# Point mutations in a minibinder against a histidine kinase

The target is a histidine kinase from Gammaproteobacteria.

Target sequence: MQKIEITTILASAIHESKNQLGTLLYQLEALKRLDLGHEGKKTLTKVEEGMKQLNDEWVEYLYLYRLASDGYDVNYDSHALDEFLDDQVFALKPSAVARDLSLTYQTDADLTGVFDDRLMTAVVSTAVYNALRFAKSKIEINAAMEDDYLVISIEDDGKGFNASHEKEDELLFNNNTGLGLYFAELSADAHSVEERNGTIKKLYSEHLGGAKLAIYLPQ

Starting binder sequence: MSPEESEEDFALRAARYHYNMQMELLSMLQEILEEAKDVGNEEGARLTEEIMRQLEEIIPKFAL

Modelled complex:
């Protein structure tokens, strides 16, 4: 057997730990139904959020490792954006409902695009999770074609990308180093067509008044 | 990952974040366990202990 690099072993262990963490998140649902007292219930909410954040961080690290080490081959396929975004919203709606936030999507009729749906699922999840921290009441995901780019954007009605970190002092696991944005940038850049690469833009949401993360995928 | 980080440095930083977050989660789960015992919720206490045990089993895989 050829030698196995330590980073490959660590990536496998991270993937296994993510699966075990998913099982723990399921068991937390049973615990949430029990009367743990007022303080216990508040702490359990923080534990659930911390486990979800840890899970998302492991997914990001696995993709970042593979993207940075030439170990990830982008799997291009054609996808209907209405189906893709509906799947994302369905998966993420429980997290939004838990925070009294509305999560919806809009897309041009019959829009299709070519991209890696597994990679972009992780990117959209990361972007929505960040928006859940800052939104006041709503998050919208939009998809449209702009020139030769498919643009998927995540918009919220919060304070925007210049939001201060002083509102995050209650989050035990908050890491504002920008790893989520770096992951989105690398993932978009990994998509390439005729030497055009994807990118992201941090923008102002004119119709919601908050942040807009626009992900550009070449077509 | 920082553009200037090696693959090994990235993997170690990721492992350190996982360890730190796991230790913080264990601390909060201990608080929940004590609250469950204080209110006499035996099922809550047992479930919390089981969750803590399973979370602890992840740690050795990154100690290398």
């Amino acid at each position: 057997m050829q030698k196995i690099e330590i980073t490959t072993i660590l990536a496998s262990a991270i993937h296994e730990s993510k699966n075990q963490l998913g099982t723990l998140l399921y068991q937390l649902e049973a615990l949430k139904r029990l009367d743990l007292g007022h303080e216990g219930k508040k702490t359990l909410t923080k534990v659930e959020e911390g486990m979800k954040q840890l899970n998302d961080e492991w997914v990001e690290y696995l993709y970042l490792y593979r993207l940075a080490s030439d170990g990830y081959d982008v799997n291009y396929d054609s996808h209907a954006l209405d189906e893709f975004l509906d799947d994302q919203v369905f998966a993420l709606k429980p997290s939004a409902v838990a925070r009294d936030l509305s999560l919806t999507y809009q897309t041009d009729a019959d829009l299709t695009g070519v991209f890696d749906d597994r990679l972009m699922t992780a990117v959209v999840s990361t972007a929505v999770y960040n928006a859940l921290r800052f939104a006041k009441s709503k998050i919208e995901i939009n998809a449209a074609m702009e020139d030769d780019y498919l643009v998927i954007s995540i918009e919220d009605d919060g304070k925007g990308f210049n939001a201060s970190h002083e509102k995050e002092d209650e989050l035990l696991f908050n890491n504002n180093t920008g790893l989520g944005l770096y992951f989105a940038e690398l993932s978009a850049d990994a998509h390439s067509v005729e030497e055009r690469n994807g990118t992201i833009k941090k923008l102002y949401s004119e119709h919601l008044g908050g942040a807009k993360l626009a992900i550009y995928l070449p077509q | 990952m920082s553009p200037e980080e090696s693959e090994e440095d990235f993997a170690l930083r990721a492992a350190r974040y996982h360890y730190n977050m796991q230790m913080e989660l264990l601390s909060m789960l201990q608080e929940i366990l004590e609250e469950a015992k204080d209110v006499g919720n035996e099922e809550g206490a047992r479930l919390t202990e089981e969750i803590m045990r399973q979370l602890e089993e992840i740690i050795p895989k990154f100690a290398l």

All structures here are models, and every effect on binding is predicted from them rather than measured.

1. The first candidate, Pro3Leu, performs about as well in silico as the starting design, which remains the running best. Position 3 lies in the binder's N-terminal loop, where neither proline nor leucine keeps a steady contact with the target. Further along the chain, binder Tyr17 gains packing against target Asn176 and Thr177, and binder His18 against target Tyr61, without a net benefit.

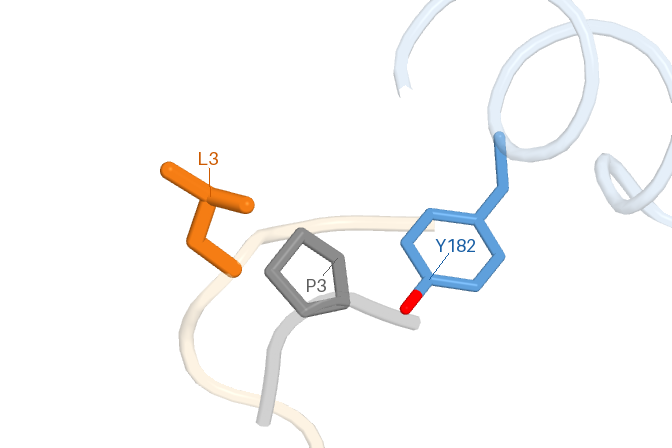
Pro3Leu is shown with target Tyr182, with the old side chain in gray, the new one in orange and the target in blue. These views use one predicted model apiece and draw its polar contacts as dashes; some don't hold up in repeat predictions, and the text doesn't count them.

2. Ile32Trp is predicted to weaken binding and is not kept. The isoleucine, in the binder's first helix, rests against target Thr43 and Leu44. With tryptophan there, the binder cannot be placed on the target with confidence, so its contacts are unknown. The bulky indole ring may be too large for a space that suits a compact, branched side chain.

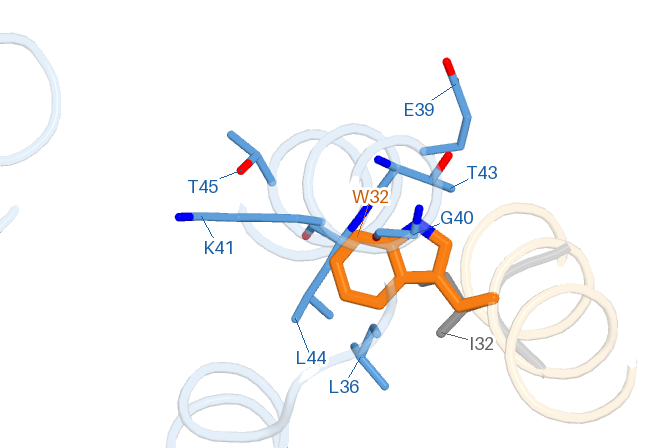
The Ile32Trp variant is laid onto the earlier design's pose, with target residues including Gly40, Thr43 and Leu44.

3. Ala14Met outperforms the starting design in silico by a wide margin and becomes the running best. The alanine, in the first helix, touches target Tyr61, whereas methionine reaches target Leu179. Its long, flexible, nonpolar side chain probably fills hydrophobic space that a methyl group leaves empty. Changes elsewhere may contribute: binder Tyr17 gains a hydrogen bond to target Glu57, and binder Ala11 and Asn41 settle against target Ile6 and Asp35, respectively.

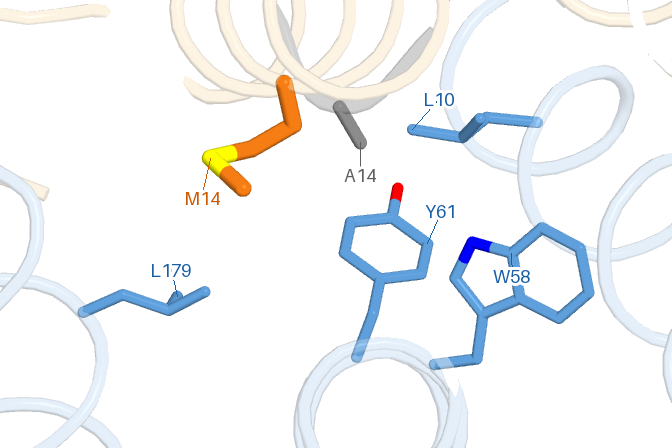
Ala14Met is shown among target Leu10, Trp58, Tyr61 and Leu179.

4. The Tyr17Asn candidate is expected to be a weaker binder than the running best, so tyrosine stays. From the first helix, the tyrosine lies against target Glu57 and forms hydrogen bonds with both that residue and target Gln53. Asparagine can also form hydrogen bonds, but it makes no lasting contact here, presumably because it is too short. Packing is also lost between binder Ala15, Gln22 and Asn41 and their respective target partners Leu10, Leu54 and Asp35.

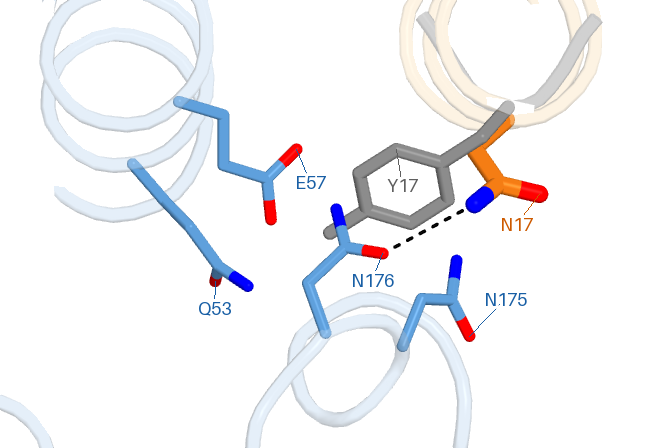
Tyr17Asn is shown with target Gln53, Glu57, Asn175 and Asn176.

5. His18Arg underperforms the running best severely in silico and is discarded. The histidine, also in the first helix, sits against the hydrophobic side chains of target Leu54 and Trp58. The arginine candidate yields no reliable model of the complex. A likely explanation is that this largely nonpolar site accommodates a ring far more readily than a long, charged side chain that is costly to remove from water.

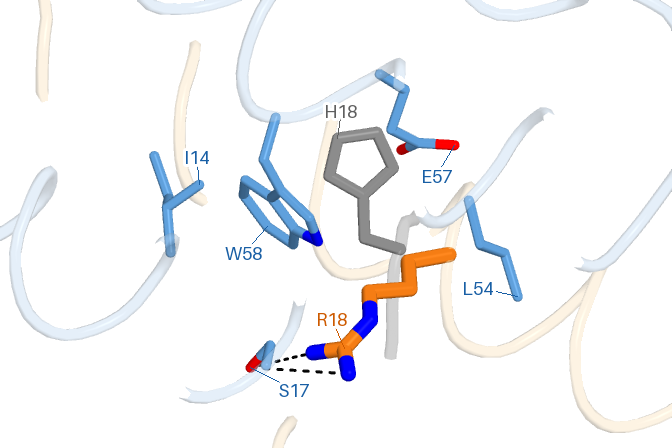
His18Arg is shown with target Ile14, Ser17, Leu54, Glu57 and Trp58.

6. Glu35Ile leaves predicted binding about the same and is not carried forward. Late in the first helix, the glutamate lies over target Gly37 and Gly40, while isoleucine lies over target Glu39 and Gly40. Binder His18 gains a hydrogen bond to target Glu57, and binder Asn41 meets target Leu36. However, binder Val39 loses that leucine, and binder Glu8 loses target Lys3 and Ile6, so gains and losses may cancel.

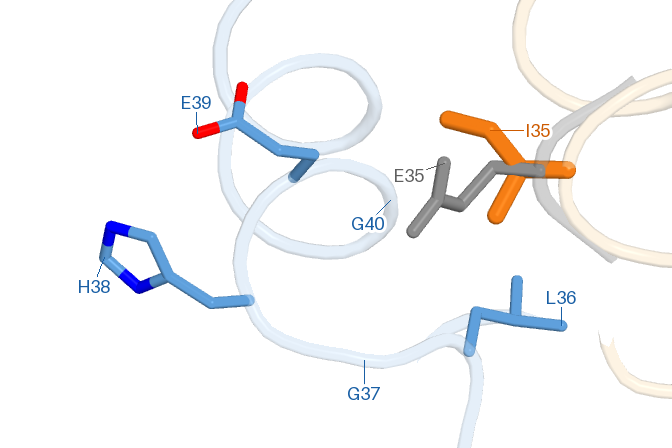
Glu35Ile is shown beside the target stretch from Leu36 to Gly40.

7. With Leu12Ile, the candidate is on a par with the running best in silico, and leucine is retained. This first-helix leucine packs against target Ile6, which the isoleucine only grazes. The two isomers are similarly hydrophobic but branch at different points, and the tolerance of a looser fit suggests that this contact contributes little.

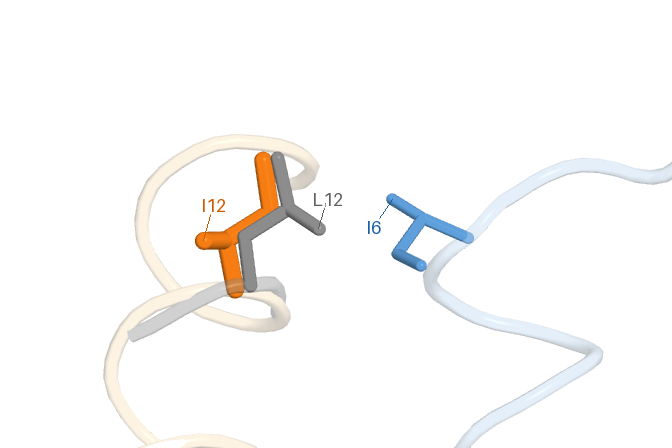
Leu12Ile is shown next to target Ile6.

8. Gln54Phe is predicted to strengthen binding and joins Ala14Met in the running best. In the binder's second helix, the glutamine contacts target Leu24 and forms a hydrogen bond with target Gln27. Phenylalanine gives up that bond and packs against both residues, plausibly covering more nonpolar surface. Target Gln27 finds another hydrogen-bond partner in binder Glu50, which may offset the loss. Elsewhere, binder Phe10 gains contact with target Tyr182, and binder His18 a hydrogen bond to target Glu57.

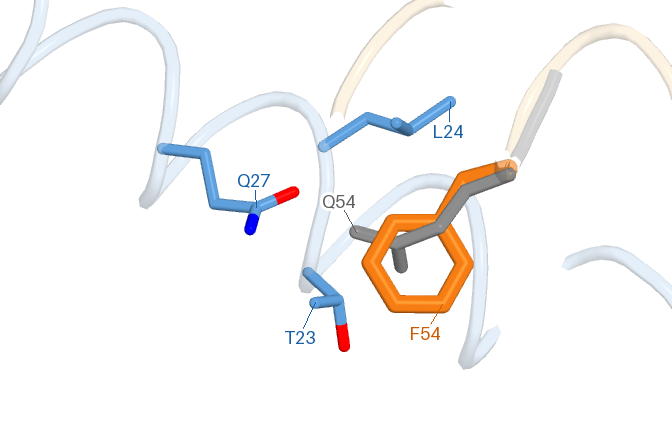
Gln54Phe is shown with target Thr23, Leu24 and Gln27.

9. The His18Phe candidate is expected to be a stronger binder and becomes the running best, with both earlier mutations retained. Phenylalanine preserves the histidine's packing against target Leu54 and Trp58, adds target Ile14, and lies against target Glu57 instead of hydrogen-bonding to it. Fuller hydrophobic contact appears to be worth more than the lost bond. Together with the arginine result, this suggests a site that prefers a nonpolar ring, accepts a polar ring and tolerates a long, charged side chain poorly.

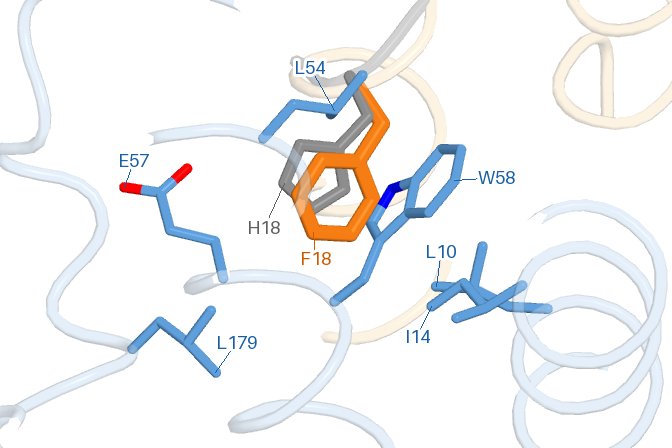
His18Phe is shown among target Leu10, Ile14, Leu54, Glu57, Trp58 and Leu179.

10. Phe62Pro underperforms in silico and is set aside. At the end of the second helix, the phenylalanine nestles among target Leu10, Ala13, Ile14 and Trp58, whereas proline has no stable contact with the target. Uncovering this hydrophobic patch is the probable cost, and proline may also disturb the helix end. The salt bridge from binder Lys61 to target Glu16 disappears, as do the hydrogen bond from binder Glu50 to target Gln27 and the contact of binder Met21 with target Gly50. New packing by binder Ile51 and Phe54 does not compensate.

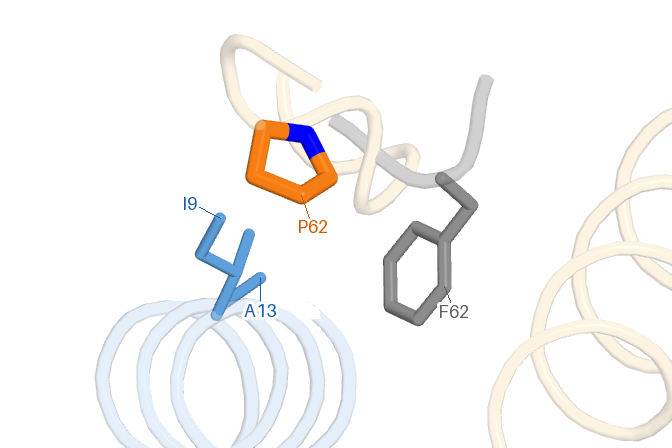
Phe62Pro is shown with target Ile9 and Ala13, with the old binder laid onto the new pose.

11. Met1His has no appreciable effect on predicted binding, so the running best stands. Both side chains lean on target Tyr182 from the binder's N-terminal loop, and the only loss is the packing of binder Asn41 against target Asp35. The tyrosine seems to accept either a flexible thioether or an imidazole ring as its neighbor.

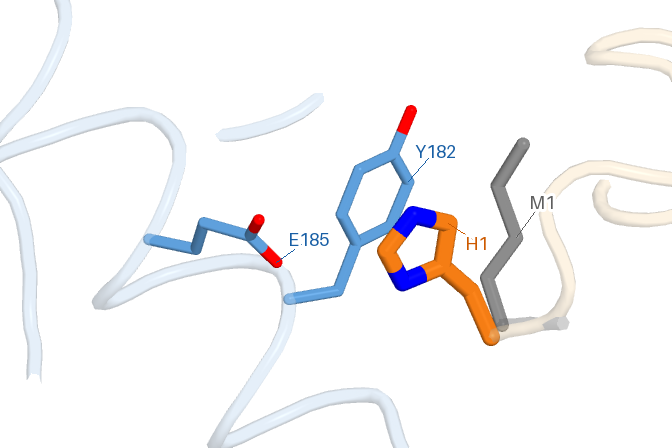
Met1His is shown with target Tyr182 and Glu185.

12. The charge reversal Glu24Lys is neutral in silico and is not adopted. In the first helix, glutamate and lysine each lie against target Phe173, which suggests that the contact depends on their methylene groups more than on their charged tips. Nearby, binder Met28 exchanges target Phe173 for target Lys46, and binder Met21 loses target Gly50.

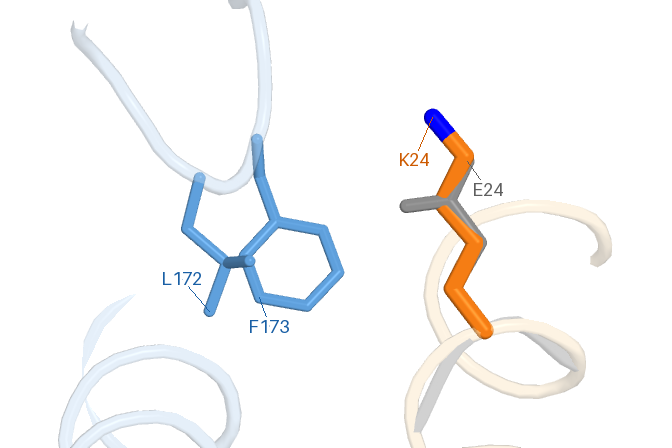
Glu24Lys is shown beside target Leu172 and Phe173.

13. Glu7Leu is expected to bind about as well as the running best, which keeps its glutamate. Early in the first helix, that glutamate only brushes target Thr7, Ala68 and Tyr182. Leucine makes firmer contact with the threonine and the alanine, while binder Met28 loses target Phe173. The contacts do not clearly explain why the closer packing brings no gain.

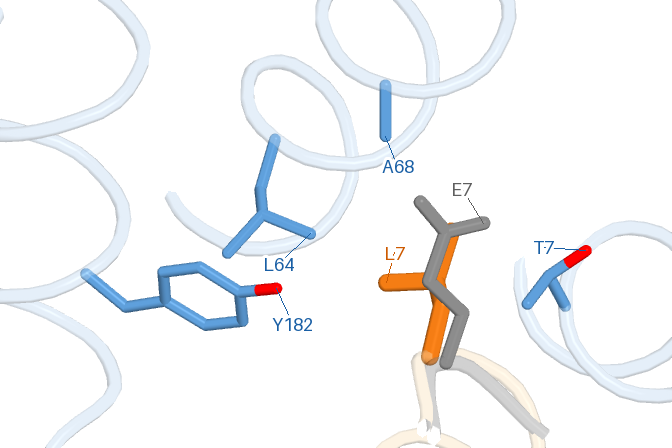
Glu7Leu is shown with target Thr7, Leu64, Ala68 and Tyr182.

14. Shortening the binder's last side chain with Leu64Val makes little difference to predicted binding, and the mutation is dropped. The leucine touches target Ile9 and Leu10, whereas valine touches target Ile6. A residue in a terminal loop can probably shift between neighboring hydrophobic partners at little cost.

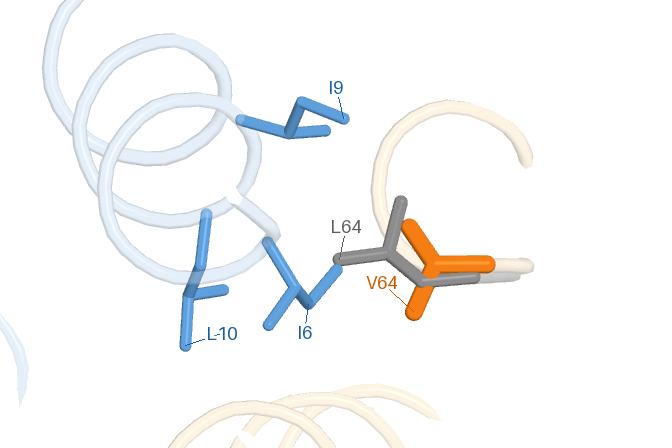
Leu64Val is shown with target Ile6, Ile9 and Leu10.

15. Val39Gln roughly matches the running best in silico and does not replace it. At the end of the first helix, the valine rests on Leu36 in a target loop, and glutamine instead forms a hydrogen bond to that residue's backbone. The polar contact appears to be an even trade for the nonpolar one. Binder Ile51 also gains packing against target Leu31, while binder Glu35 and Asn41 lose theirs against target Gly40 and Asp35, respectively.

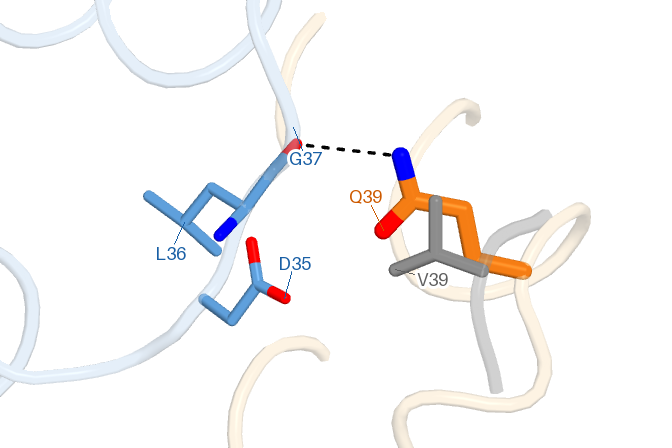
Val39Gln is shown with target Asp35, Leu36 and Gly37.

The best design overall is candidate 9, which combines Ala14Met, His18Phe and Gln54Phe. It far outperforms the starting design in silico, and its interface is modeled with confidence.

Final binder sequence: MSPEESEEDFALRMARYFYNMQMELLSMLQEILEEAKDVGNEEGARLTEEIMRFLEEIIPKFAL

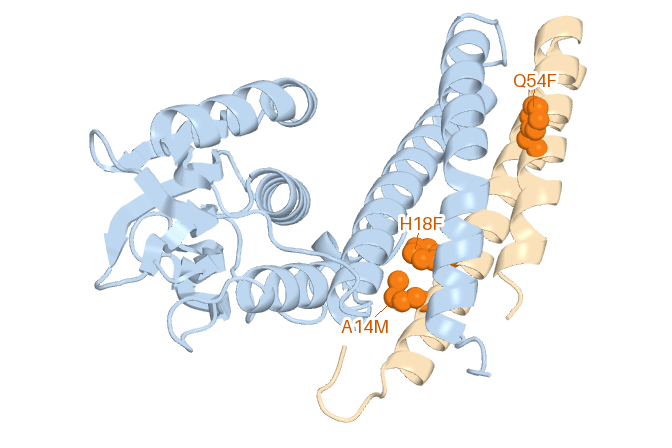
The whole final complex is shown with the target in pale blue, the binder in pale orange and the side chains that differ from the start as orange spheres.

Against this target, the predictions favor two helices that present well-fitted nonpolar side chains to a long, mostly helical surface. Binder position 14 benefits greatly from the reach of methionine, which in the final model touches target Tyr61, Thr177 and Leu179. Phenylalanine is favored at binder position 18, against target Ile14, Leu54 and Trp58, and at binder position 54, against target Leu24 and Gln27. Binder Phe62 is worth keeping on the patch around target Leu10 and Trp58, as is the compact binder Ile32 against target Thr43 and Leu44. Binder position 17 appears to need a side chain, such as tyrosine, long enough to form hydrogen bonds with target Gln53 and Glu57.

The mutations tried at binder positions 1, 3, 7, 12, 24, 35, 39 and 64 change predicted binding little, so these sites seem to allow some freedom. What the predictions disfavor in the binder is a long, charged side chain at position 18, tryptophan's bulk at 32, a short side chain at 17 and proline in place of the aromatic ring at 62.